The target is the ferric uptake regulation protein of Pseudomonadota, a regulator of bacterial iron metabolism.

Target sequence: MPAMPALAALHDNAIRLIRDRDAIATAARVQVLRLLLATHATVSHQSLTQAALDEGQPLDKVTLYRVLDWLVAQGLAHSVTGQDRVRRFGIADVHHGHAHFECDACGQLFCLPERASLPMPAAPDGFEARRVDITIHGRCAACARTARSNVLT

Starting design, an 82-residue minibinder: GDLYRTVVLDEEGETITVALFAEDDTILERKEYIAKKSPSIEELAKMAVAKLEGKGFEAEARKDQDGENTKIFVRLVKEVNN

Here is the predicted structure of the unmutated complex.
């Protein structure tokens, strides 16, 4: 796994992305976007609340909901609901489709890298498709390593 | 003027929190209700929509179920500038 970028770089990147939308980079917007930029996995409200607390900058829960809703409306974040019915958020790419990997063992939902060649199924004549959501199910690398370690032959 | 951009309603446990936000994430109003003694979160959201429409905005509510917790976002569908 590559190391996470330095905190200052994530901070500056978050500000730039918000200002590219002609929006005010409020402290809450910057903090939440920075937390999303720091991971390839999607995160829940609870995980974000805990992450904010862990870095000494706690967020009011309703402010967090407001900011996440705003980030999704701006196309800076997207949401996905796992099989556990928990909504999770991740950085949005500039495309309309979202591909995720859901680990059957640990339940994490990972954002897959942007792929320009993902096929768009053809909609029937007269239908207007808006997006395609793709989820791959299996075991993530960490859970697969644990399974292999338990079989030593 | 346009200080009422979003109302967030969050039902968690026995409490419904209702917060009205300005565009810049400032909380303009915050109220907590005891869920068993109040209108439902859906009814509270309809009241928030009606209040915004009474002020000349076009607003809608969007429900967001997150596990067993219900959240509702009331936001402007479009600003009527004409």
């Amino acid at each position: 796994m590559p190391a996470m970028p330095a905190l200052a770089a994530l901070h500056d990147n978050a500000i730039r992305l918000i200002r590219d939308r002609d929006a005010i980079a409020t402290a809450a917007r910057v903090q939440v976007l920075r937390l999303l930029l720091a991971t390839h996995a999607t995160v829940s409200h609870q995980s974000l609340t805990q992450a904010a607390l862990d870095e000494g900058q706690p967020l009011d829960k309703v402010t967090l909901y407001r900011v996440l809703d705003w980030l999704v409306a701006q196309g800076l974040a997207h949401s996905v609901t796992g099989q556990d019915r928990v909504r999770r958020f991740g950085i949005a790419d500039v495309h309309h489709g979202h591909a995720h990997f859901e680990c059957d063992a640990c339940g994490q939902l990972f954002c897959l890298p942007e792929r320009a060649s993902l096929p768009m199924p053809a909609a029937p004549d007269g239908f207007e498709a808006r997006r395609v959501d793709i989820t791959i199910h299996g075991r993530c690398a960490a859970c697969a390593r644990t399974a292999r370690s338990n079989v030593l032959t | 003027g346009d200080l009422y951009r979003t109302v967030v309603l969050d039902e968690e446990g026995e409490t419904i929190t209702v917060a009205l936000f300005a565009e810049d994430d400032t909380i303009l109003e915050r109220k907590e209700y005891i869920a068993k003694k109040s209108p439902s979160i859906e009814e509270l959201a309809k009241m928030a929509v009606a209040k915004l429409e009474g002020k000349g905005f076009e607003a809608e509510a969007r429900k967001d179920q997150d596990g067993e917790n219900t959240k509702i976002f009331v936001r402007l569908v479009k600003e009527v500038n004409n």

The site centred on a target helix bearing K61, V62, T63, Y65, R66 and D69, flanked by D60 in a loop and by R85 and R87 on a strand. The binder laid its own strands across this surface. No binding was measured; all structures and outcomes here came from a structure prediction model.

## Candidate 1: Y4→E, F21→L

The binder's Y4, in a loop, had no stable contact, while F21 on strand 2 rested on target V62, T63 and R66. The swaps were flagged as making little difference to predicted affinity, and the starting design stayed. L21 kept the same partners and E4 made a backbone hydrogen bond with target R66, though binder D25 stopped packing against target T26. Leucine seemed a passable substitute here.

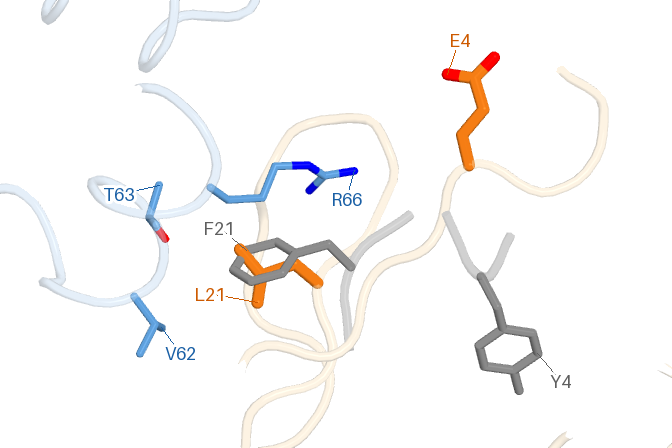
F21→L and Y4→E by target V62, T63 and R66, with old side chains gray, new ones orange and target residues blue. Each close-up shows one of several predicted models, with close polar atoms joined by dashes; the text follows the consensus of the predictions, so the two can differ.

## Candidate 2: T6→Q, D10→L

On binder strand 1, T6 only grazed target R66, and D10 lay against target Y65. Our model estimated that the swaps boosted binding, making this the best design so far. Q6 hydrogen-bonded to target R66, L10 covered target V62 and Y65, and binder E12 settled against target K61. Glutamine's reach and leucine's fit to a nonpolar patch could each have helped.

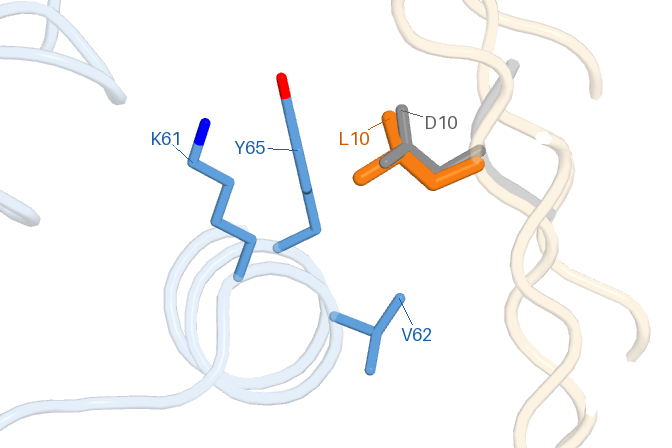
D10→L by target K61, V62 and Y65.

## Candidate 3: R30→H, D64→Y, F73→G

Binder R30 on strand 3 and D64 on strand 4 formed salt bridges with target D60 and R87, respectively; F73 on strand 5 covered target Y65 and D69. Relative to candidate 2, predicted binding fell sharply. No reliable pose emerged, but losing charge pairs along with an aromatic ring was a plausible cause.

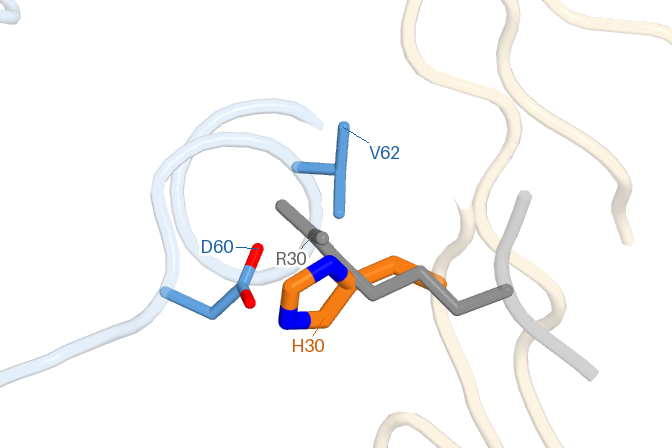
R30→H laid onto the earlier pose, by target D60 and V62.

## Candidate 4: I27→E, D66→L, R75→M

The binder's loop residue I27 brushed target D60 and T63. D66 on strand 4 hydrogen-bonded to the backbone of target R87, and R75 on strand 5 paired with target D69. The model flagged a possible large affinity loss and could not place the binder confidently. Leucine cannot make that hydrogen bond, and E27 may have repelled target D60.

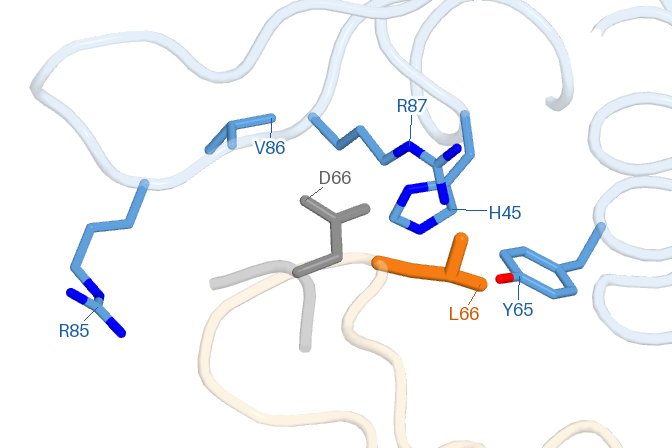
D66→L by target H45, Y65, R85, V86 and R87.

## Candidate 5: F21→H, T26→K, K71→Y

Binder F21 sat on the target helix, the binder's own T26 had no regular partner, and K71 on strand 5 leaned on target Y65. Our model estimated that binding was greatly diminished. The pose was uncertain, though polar histidine may have been a poor match for target V62.

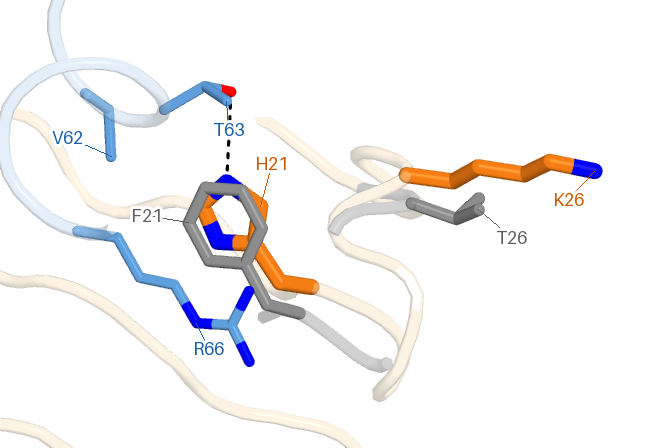
F21→H and T26→K by target V62, T63 and R66.

## Candidate 6: V8→W, D66→I, K71→Y

Binder V8 on strand 1 touched target V62, while D66 held target R87 and K71 met target Y65. The predicted effect, against candidate 2, was to reduce binding. W8 spread over target V62, Y65, R66 and D69, and I66 and Y71 both touched target Y65, which binder F73 no longer reached. Crowding, or the missing hydrogen bond to target R87, may have outweighed the added packing.

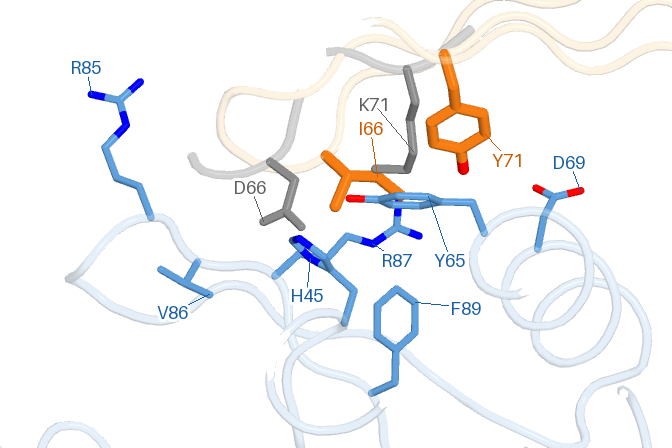
D66→I and K71→Y by target Y65, R87 and their neighbours.

## Candidate 7: F21→L, R62→M, D66→K

Binder F21 lay on the target helix; on strand 4, R62 bridged to target D69 and D66 held target R87. The model flagged a possible steep drop in affinity, with no dependable pose. One suspect was K66, which would bring positive charge beside target R87.

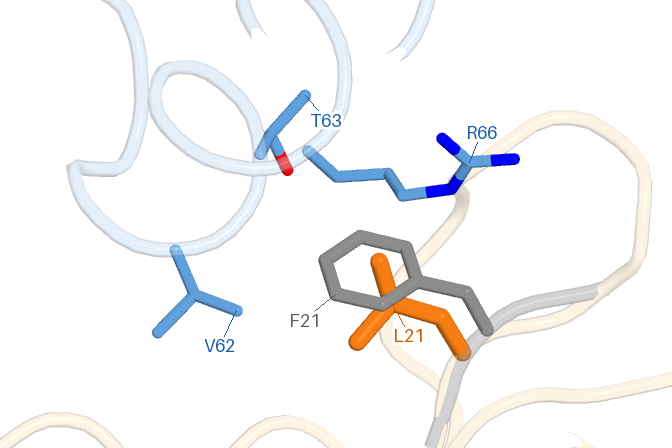
F21→L by target V62, T63 and R66.

## Candidate 8: Y4→R, F21→L, R30→S

Binder Y4 lacked a steady partner, F21 covered target V62, T63 and R66, and R30 paired with target D60. Our model estimated much weaker binding and left the placement unresolved. Since L21 had been tolerated in candidate 1, suspicion fell on the lost salt bridge or the new R4.

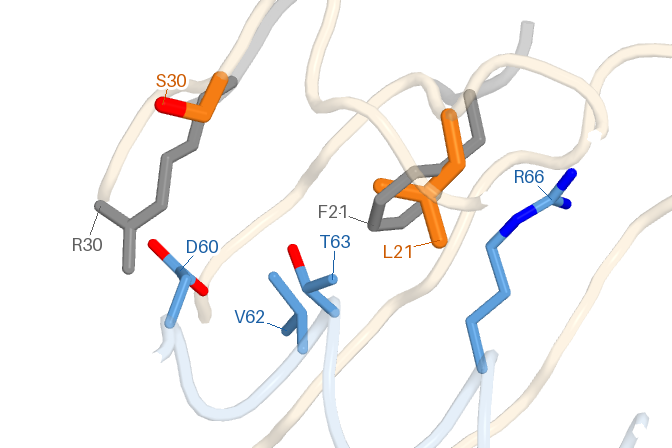
F21→L and R30→S laid onto the earlier pose, by target D60, V62, T63 and R66.

## Candidate 9: F21→L, R30→S, D64→Y

Binder F21 packed against the helix, while R30 and D64 paired with target D60 and R87. Compared with candidate 2, this variant greatly reduced predicted binding. There was no trustworthy pose to inspect, but removing salt bridges on both flanks probably contributed.

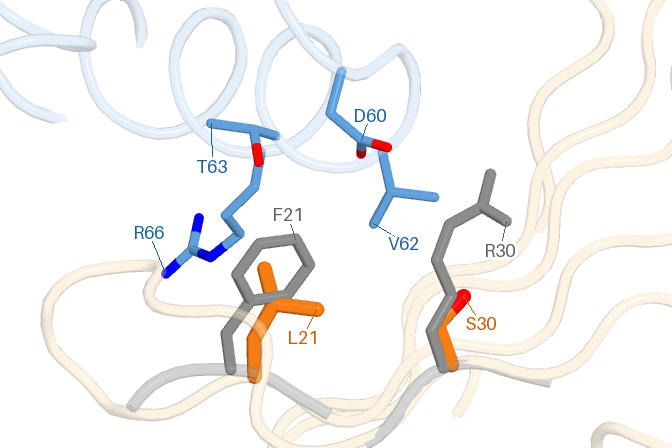
F21→L and R30→S by target D60, V62, T63 and R66.

## Candidate 10: V8→M, R30→Y

Binder V8 contacted target V62, and R30 met target D60. The prediction flagged a possible major affinity loss, without a settled pose. Tyrosine cannot replace arginine's charge, although the longer M8 may also have been costly.

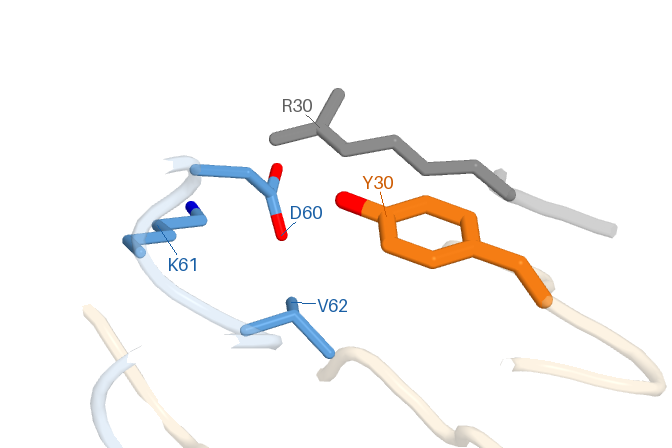
R30→Y by target D60, K61 and V62.

## Candidate 11: V8→A, L10→F, D66→L

Binder V8 and L10 shared target V62, L10 also reached target Y65, and D66 bonded to the backbone of target R87. Our model estimated that binding fell far below candidate 2. The geometry was unreliable, so reshaped packing and a lost hydrogen bond were only possible explanations.

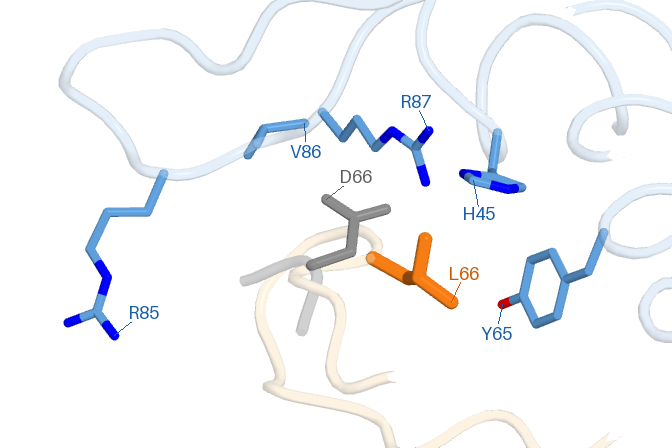
D66→L by target H45, Y65, R85, V86 and R87.

## Candidate 12: R62→F, K71→V

Binder R62 paired with target D69 and K71 lay on target Y65, but both sat near the positive charge of target R87. The model flagged a possible large affinity gain, and this became the best design so far. V71 still packed against target Y65, whereas F62 made no lasting contact. Relief of charge repulsion was the likeliest explanation, though neither swap was tested alone.

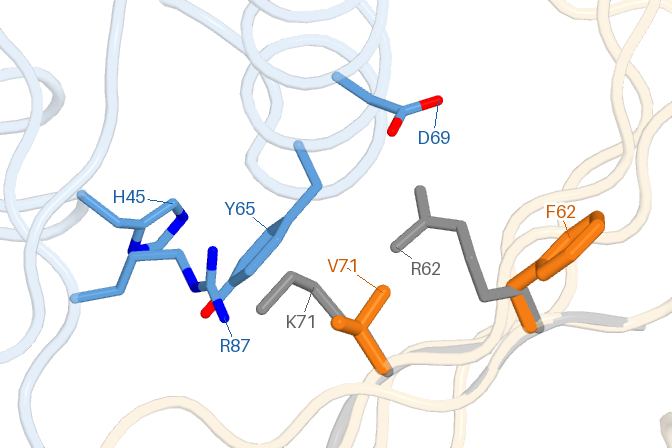
K71→V and R62→F by target H45, Y65, D69 and R87.

## Candidate 13: L10→R, E23→Y

Binder L10 covered target V62 and Y65, and loop residue E23 made a backbone hydrogen bond with target R66. Relative to candidate 12, the variant cut predicted binding severely. R10 hydrogen-bonded to target Y65 but put positive charge beside target K61, which lost its packing with binder E12. Y23 touched target I24 in place of the earlier bond. Repulsion and the altered loop contact may both have mattered.

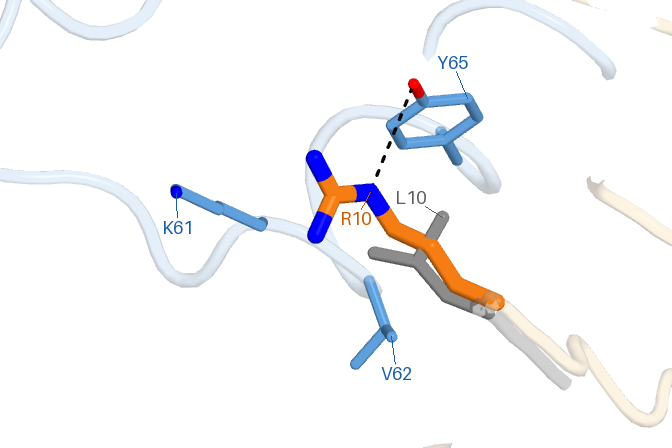
L10→R by target K61, V62 and Y65.

## Candidate 14: F21→D, D25→L, D64→Q

Binder F21 rested on the helix, loop residue D25 engaged target T26 and R66, and D64 paired with target R87. Our model estimated that the swaps diminished binding drastically, and it found no convincing pose. Burying aspartate against target V62 while giving up salt bridges was probably expensive.

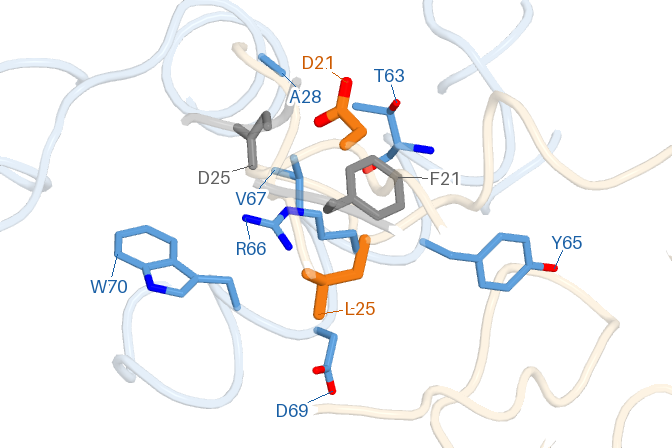
D25→L and F21→D laid onto the earlier pose, by target A28, T63, R66 and their neighbours.

## Candidate 15: V8→Y, T17→Y

Binder V8 and T17, on strands 1 and 2, both touched target V62. The model flagged a possible affinity loss. Y17 stayed on target V62, while Y8 stretched along the helix and hydrogen-bonded to target D69. Binder F73 lost its packing and R75 its salt bridge, suggesting that a big ring at position 8 again displaced useful neighbours.

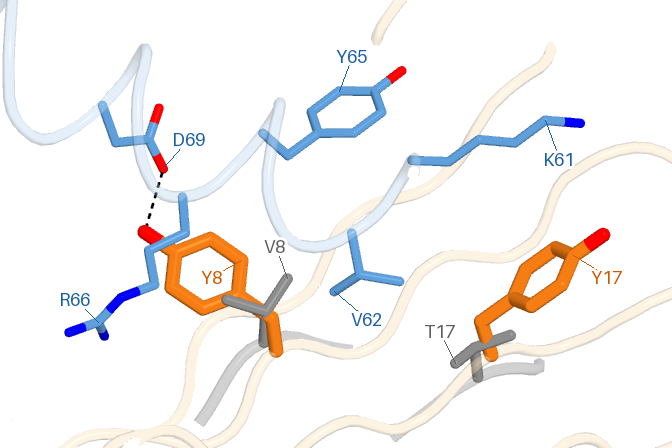
V8→Y and T17→Y by target K61, V62, Y65, R66 and D69.

## Candidate 16: D64→W, G67→Y

Binder D64 bridged to target R87, and loop residue G67 bonded backbone to backbone with target R85. The variant did essentially nothing to predicted binding, so candidate 12 stayed. W64 lay across target Y65, L68, D69, R87 and F89, and Y67 kept the backbone bond while leaning on target R85. New packing may have offset the lost salt bridge.

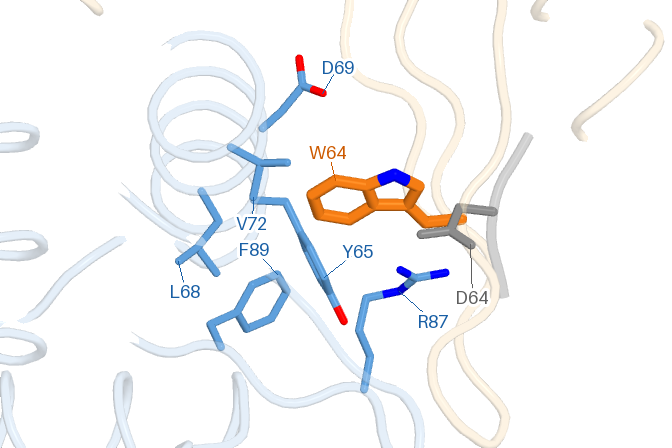
D64→W by target Y65, L68, D69, V72, R87 and F89.

## Candidate 17: D2→K, Y4→M

Neither of these binder loop residues touched the target consistently. The swaps were flagged as possibly neutral for predicted affinity and were not kept. K2 and M4 likewise found no steady partner, which probably explained the indifference.

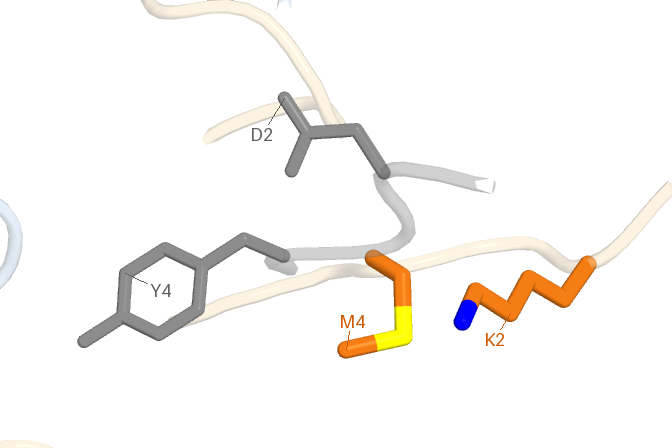
D2→K and Y4→M, with the old binder laid onto the new pose and no target residue near enough to draw.

## Candidate 18: D2→K, F62→R, R75→D

Binder D2 and F62 had no stable contacts, while R75 paired with target D69. Our model estimated that the swaps boosted binding over candidate 12, and they were kept. The restored R62 took over the salt bridge to target D69, K2 and D75 stayed unengaged, and binder L10 gained contact with target K61. Arginine at 62 may have been more useful once binder K71 and R75 were gone, but the contacts did not fully explain the gain.

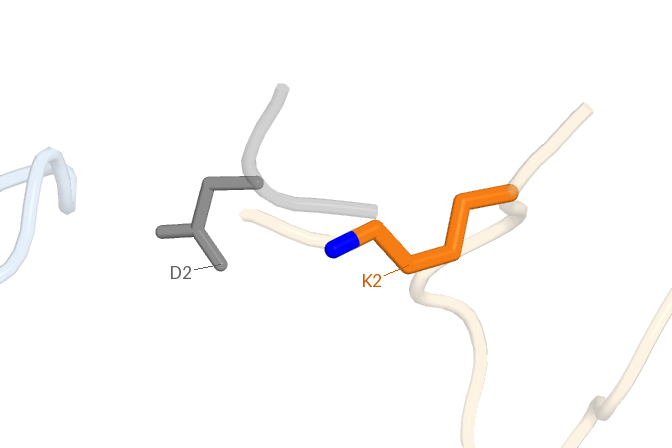
D2→K, with the old binder laid onto the new pose and no target residue near enough to draw.

## What the predictions favored

Candidate 18 ranked best overall, with predicted binding far better than the start and a confidently modelled interface. It carried D2→K, T6→Q, D10→L, K71→V and R75→D.

Its sequence: GKLYRQVVLLEEGETITVALFAEDDTILERKEYIAKKSPSIEELAKMAVAKLEGKGFEAEARKDQDGENTVIFVDLVKEVNN

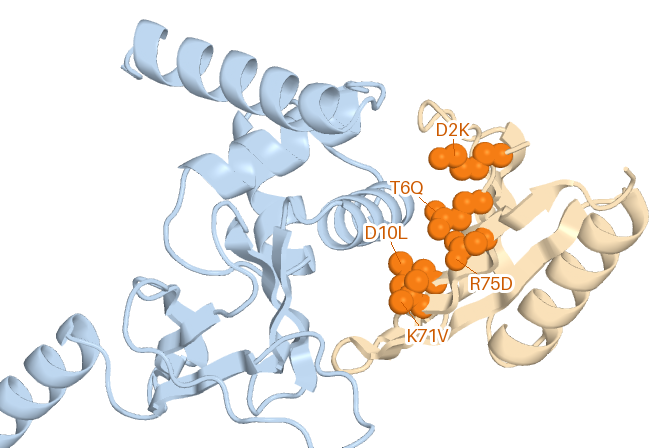
The whole final complex, target pale blue and binder pale orange, with side chains that differ from the start as orange spheres.

The predictions favored a nonpolar centre over target V62 and Y65, supplied by binder L10, F21, V71 and F73. Around it they favored complementary polar groups: binder R30 for target D60, E12 for target K61, Q6 and D25 for target R66, and an arginine for target D69. Binder D66 supplied a hydrogen bond to the backbone of target R87, while position 64 accepted either aspartate or, alongside Y67, tryptophan.

Every candidate that replaced binder R30 or D66 ranked lower, although always in company with other swaps. With the same caveat, the predictions argued against large rings at binder position 8, polar residues at 21, and positive charge at 10, 66 or 71, close to target K61 or R87.